# Nanobody mutations at the loops of a Dam methyltransferase

A tryptophan in a loop near the N-terminus marks this site on the target, a putative DNA N-6-adenine-methyltransferase (Dam). The binder is a nanobody, and both chains are numbered sequentially, without antibody numbering conventions.

Target: MNVHFSSDKQTWETPQDLFDKLNDIFNFNLDACAEHDTAKVKKYFTIDDNALIQDWIGSVWCNPPYNREQIKFIEKALNESLKHKSTVVLLIPARPETKVWQNVIFKSASQICFIKGRLKFGNSKYNAPFPSALIVFGKHIDLSEFGFCVY

Starting nanobody: QVQLVESGGGSVQAGGSLRLSCAASGQIDSIDAMGWFRQAPGKEREGVAALNIFAGFTYYADSVKGRFTVSLDNAKNTVYLQMNSLKPEDTALYYCAALKVTGYGGRHTMTVDYWGQGTQVTVSA

All structures and binding outcomes here are computed predictions, with no measured affinities behind them. Mutations are always in the binder, and each variant is compared with the baseline, the best design so far.

## CDR3 along the N-terminal loop

G106T replaces a CDR3 glycine that only grazes target Glu13, Thr14 and Thr38. The modelled interaction holds steady, so the baseline stays. Thr106 hydrogen bonds to target Thr14 and Asn63, but binder Gly105 loses its bond to target Cys33, perhaps making an even trade.

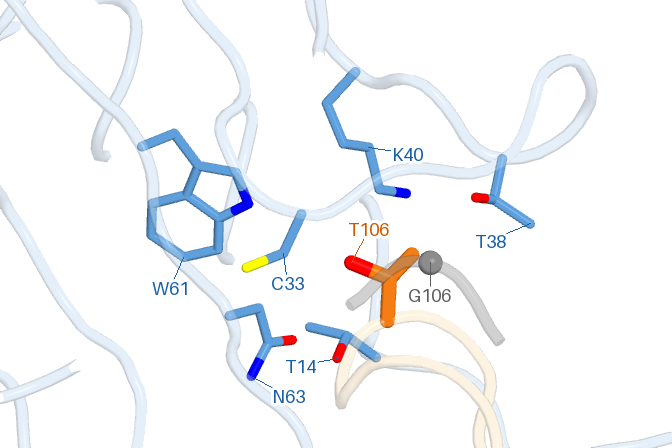
G106T near target Thr14, Thr38 and Asn63, with the old side chain gray, the new one orange and target residues blue. Only one of the repeated predictions is pictured each time, with dashes for its possible hydrogen bonds; the discussion ignores those that don't recur across predictions.

M110Y changes a CDR3 methionine that lies against target Gln10 and Trp12 and pairs with Gln10's backbone. The modelled interaction gets stronger, and this becomes the baseline. The pose shifts and Tyr110 settles against target Phe5, suggesting a useful aromatic pairing.

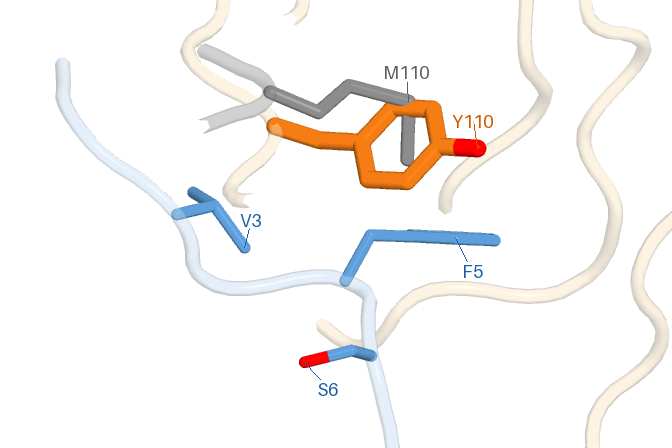
M110Y near target Val3, Phe5 and Ser6, with the old binder overlaid on the new pose.

## The aromatic contacts of CDR2 and CDR3

F57R and T111P come together. In CDR2, Phe57 touches target Trp12, Tyr66, Pro129 and Phe130, while CDR3's Thr111 just brushes Met1 and Asn2. The modelled interaction is much weaker, and both are dropped. No reliable pose emerges, and this variant cannot separate their effects.

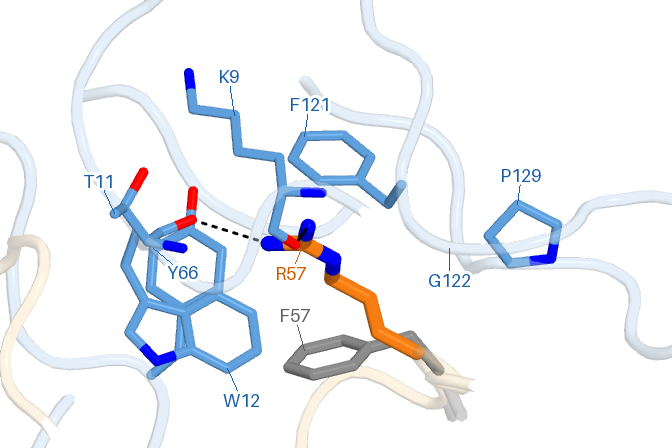
F57R near target Trp12, Tyr66 and Pro129.

Y104D alters a CDR3 tyrosine nestled among target Cys33, Ala34, Phe45, Thr46, Ile47, Pro65 and Phe73 and hydrogen bonded to Ala51's backbone. This greatly weakens the modelled interaction and is discarded. The pose becomes uncertain, probably because a short, charged side chain cannot fill this largely nonpolar pocket.

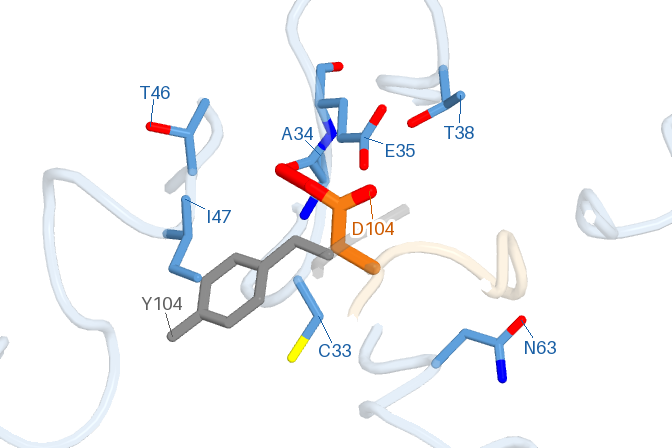
Y104D near target Cys33, Ala34, Thr46 and Ile47.

F57R alone swaps out the ring touching target Trp12, Tyr66, Pro129 and Phe130. The modelled interaction weakens, so Phe57 stays. In a shifted pose, Arg57 reaches only Phe130 of that group, suggesting that a flexible cation suits it less than a flat ring.

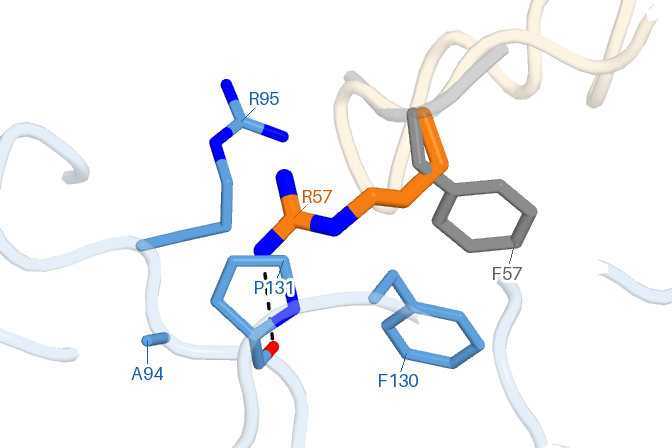
F57R near target Arg95 and Phe130, with the old binder overlaid on the new pose.

F57R is then paired with H108Y, changing both that ring and a CDR3 histidine resting on target Trp12 and Tyr66. The result is a far weaker modelled interaction, and neither is kept. Without a dependable pose, contacts cannot explain why this does worse than F57R alone.

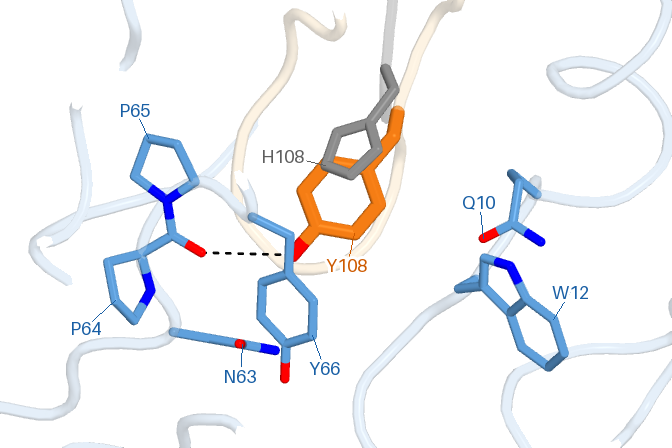
H108Y near target Trp12, Pro65 and Tyr66.

I31M with H108Y combines the same histidine replacement with a change in CDR1, where Ile31's backbone hydrogen bonds to target Arg68. Here the modelled interaction strengthens, and both join the baseline. Met31 keeps the backbone bond, while Tyr108 stays against Trp12 and bonds to Tyr66's backbone. The larger ring may help, though this variant alone cannot assign credit.

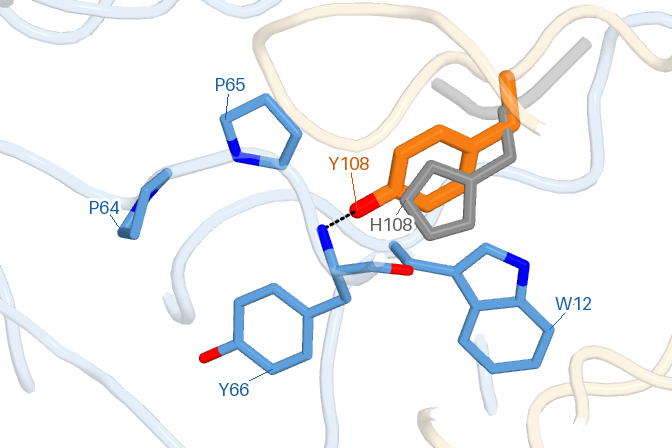
H108Y near target Trp12, Pro64, Pro65 and Tyr66.

## The CDR2 backbone

Y59P replaces a CDR2 tyrosine lying against target Phe5 and Gln10. A weaker modelled interaction rules it out. Pro59 touches only Phe5, and the binder's framework Asp62 loses its bond to target Ser6. Proline may distort the strand that positions these residues.

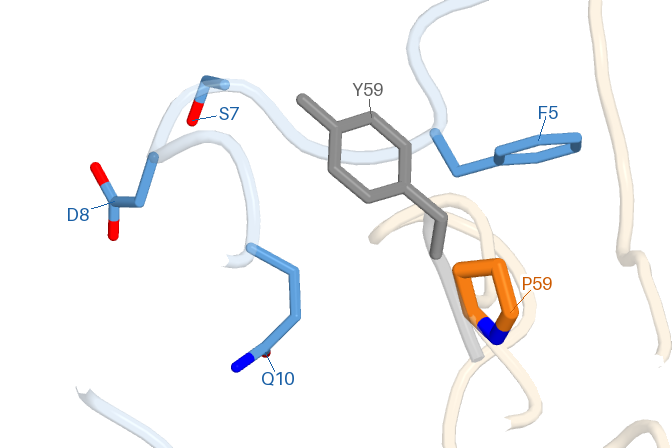
Y59P near target Phe5, Ser7, Asp8 and Gln10.

G56V adds a side chain to a CDR2 glycine that hardly meets target Pro129. The modelled interaction weakens sharply, so glycine stays. Val56 makes no more contact, while binder Ala55 leaves target Tyr66 and binder Tyr59 leaves Gln10. The loop may need a backbone shape that valine adopts poorly.

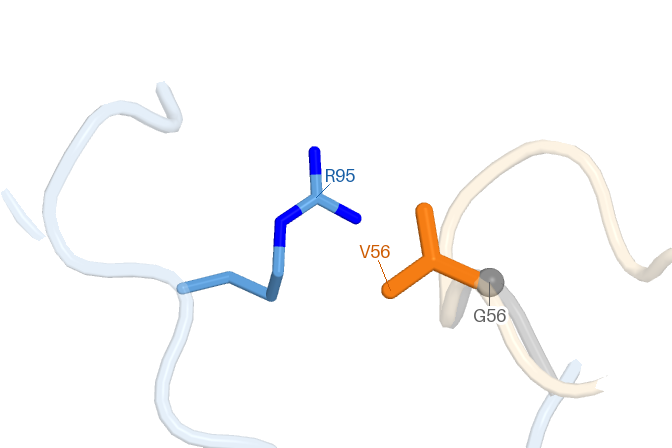
G56V near target Arg95, with the old binder overlaid on the new pose.

## Around target Trp12

G106I changes the CDR3 glycine, whose backbone now pairs with that of target Trp12. The modelled interaction gets much weaker, and the baseline stands. Ile106 presses against target Thr11, Trp12, Glu13 and Thr38, but that pairing disappears, as do binder Gly105's bonds to Cys33 and Thr38. Threonine was tolerated on an earlier baseline, so nonpolar bulk in a polar spot may be the problem.

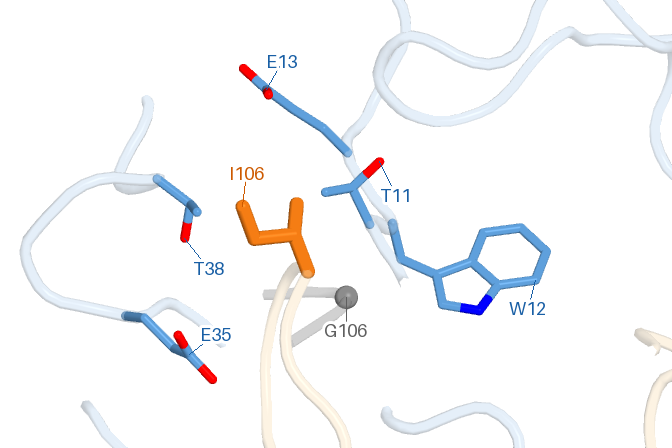
G106I near target Thr11, Trp12, Glu13 and Thr38.

Y108R replaces the ring that rests on target Trp12 and bonds to Tyr66's backbone. It is dropped, with a far weaker modelled interaction. Arg108 still touches Trp12 and bonds to Gln10's backbone, but binder Arg107 loses packing against target Thr11, Asp37 and Thr38. A ring may hold this stretch in place better.

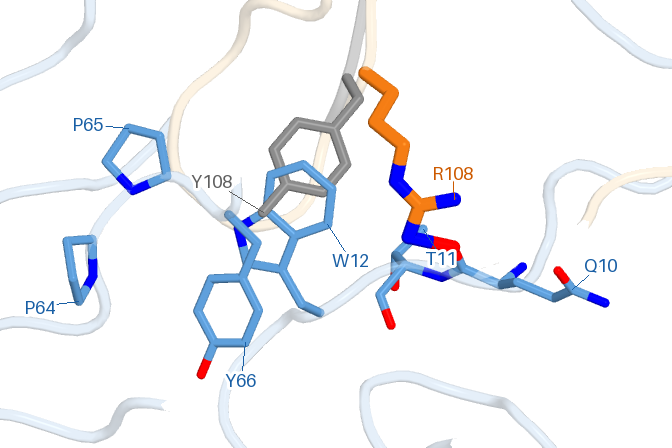
Y108R near target Gln10, Trp12 and Tyr66.

G106D with Y108A changes both the glycine paired with target Trp12 and the tyrosine resting on it. Together they weaken the modelled interaction greatly and are discarded. The pose shifts, and Asp106 bonds to target Thr14 and Asn63 but sits near the like-charged target Asp31. Ala108 scarcely reaches Trp12. Repulsion, lost packing or both could be responsible.

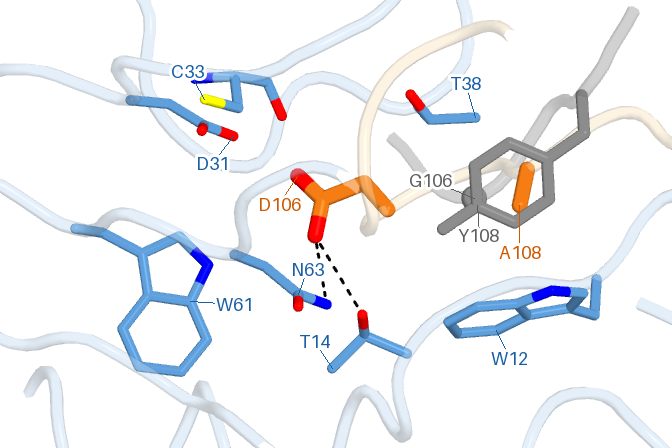
G106D and Y108A near target Trp12, Thr14, Asp31 and Asn63.

## Arg68, the central aromatics and the N-terminus

M31I reverts the CDR1 residue whose backbone bonds to target Arg68. The modelled interaction is essentially unchanged, and Met31 stays. Isoleucine makes the same bond, which points to H108Y as the source of the earlier joint gain.

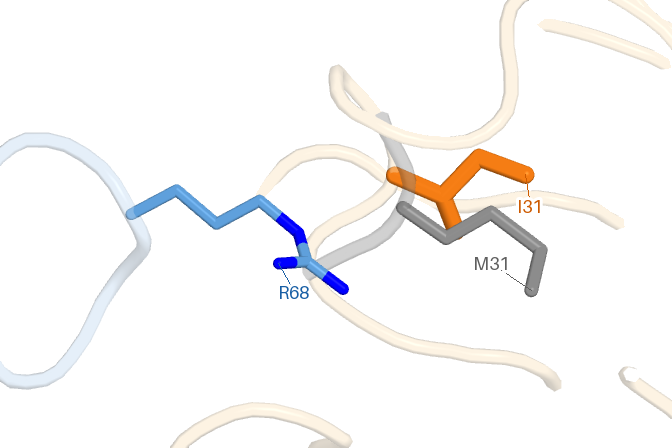
M31I beside target Arg68.

Y59D puts an acid in place of the tyrosine against target Phe5 and Gln10. A stronger modelled interaction makes this the baseline. Asp59 keeps both contacts, while in the binder's framework Asp62 now bonds to target Ser6 through its side chain and Lys65 forms a salt bridge with target Asp8. The shorter side chain may let the target's loop approach more closely. Binder Tyr108 loses its bond to target Tyr66, so that bond seems dispensable.

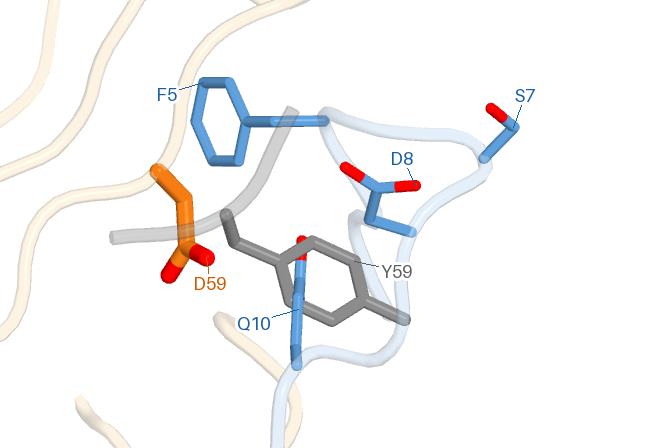
Y59D near target Phe5, Ser7, Asp8 and Gln10.

F57R returns on this baseline, where Phe57 still touches target Trp12, Tyr66, Pro129 and Phe130. The modelled interaction becomes far weaker, and phenylalanine is retained. Arg57 touches Trp12 and bonds to Thr11's backbone but misses the rest of the cluster, which again appears to favor a ring.

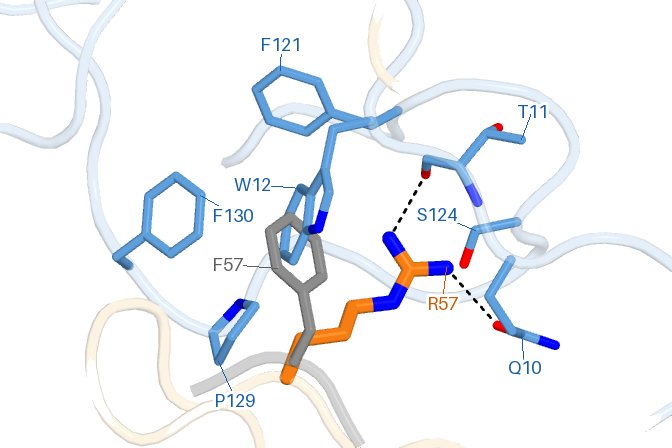
F57R near target Thr11, Trp12, Pro129 and Phe130.

D29S changes a CDR1 aspartate whose backbone bonds to target Arg68. The modelled interaction gets weaker, so Asp29 stays. Ser29 has no lasting target contact. Since serine has the same backbone groups, the acid may help by shaping the loop or attracting the arginine.

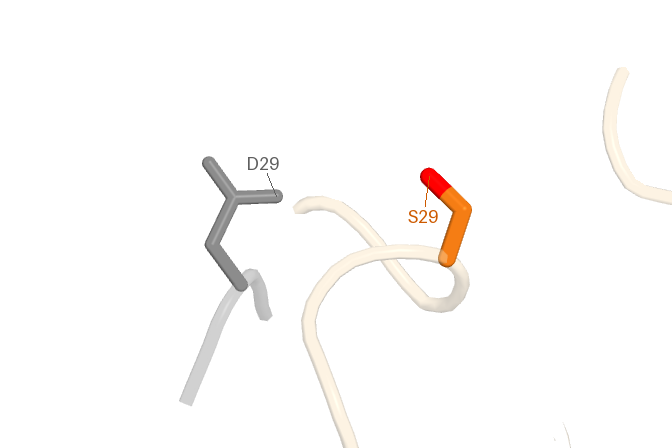
D29S, with the old binder overlaid on the new pose and no target residue near enough to draw.

T111L replaces the CDR3 threonine now resting on target Met1. Little changes in the modelled interaction, and the baseline stands. Leu111 touches target Asn2 instead, apparently exchanging one peripheral contact for another.

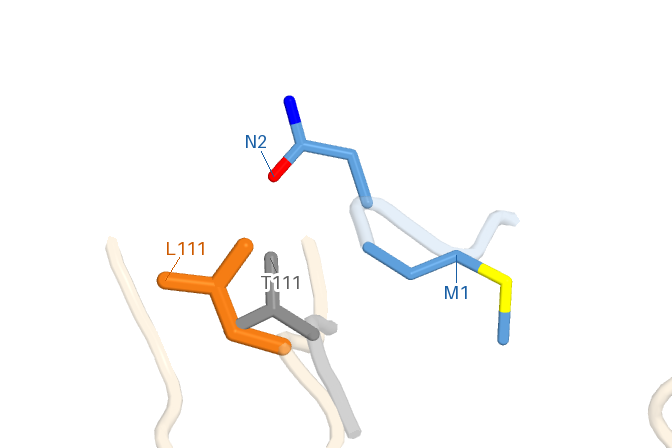
T111L near target Met1 and Asn2.

## What this target wants

The best design carries I31M, Y59D, H108Y and M110Y. Its modelled interaction is far stronger than the starting nanobody's, and its interface is predicted with confidence.

Final nanobody: QVQLVESGGGSVQAGGSLRLSCAASGQIDSMDAMGWFRQAPGKEREGVAALNIFAGFTDYADSVKGRFTVSLDNAKNTVYLQMNSLKPEDTALYYCAALKVTGYGGRYTYTVDYWGQGTQVTVSA

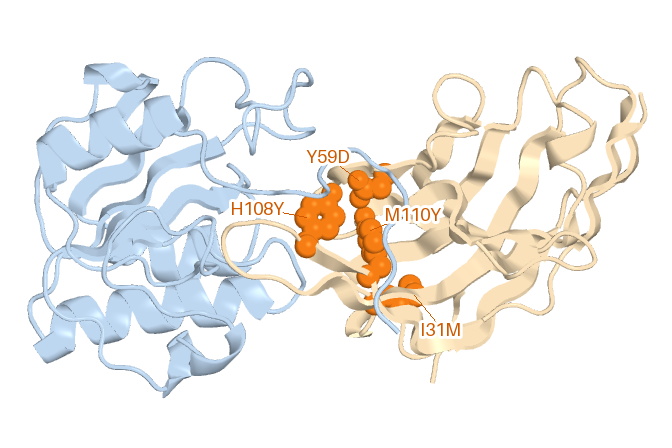
The final complex, with the target pale blue, the binder pale orange and side chains that differ from the start as orange spheres.

The predictions favor aromatic side chains at the binder's main contacts: Tyr104 in the pocket around target Ile47 and Phe73, Phe57 against Trp12, Tyr66, Pro129 and Phe130, Tyr108 beside Trp12, and Tyr110 on Phe5. They also favor aspartate at binder position 29, near target Arg68, and at 59, where the framework meets target Ser6 and Asp8. Binder positions 31 and 111 accept the alternatives tried.

The same predictions favor keeping Gly56 and Gly106, although threonine is tolerated at 106 in the starting design. They argue against arginine at 57 or 108, aspartate at 104, proline at 59, serine at 29, valine at 56 and isoleucine at 106.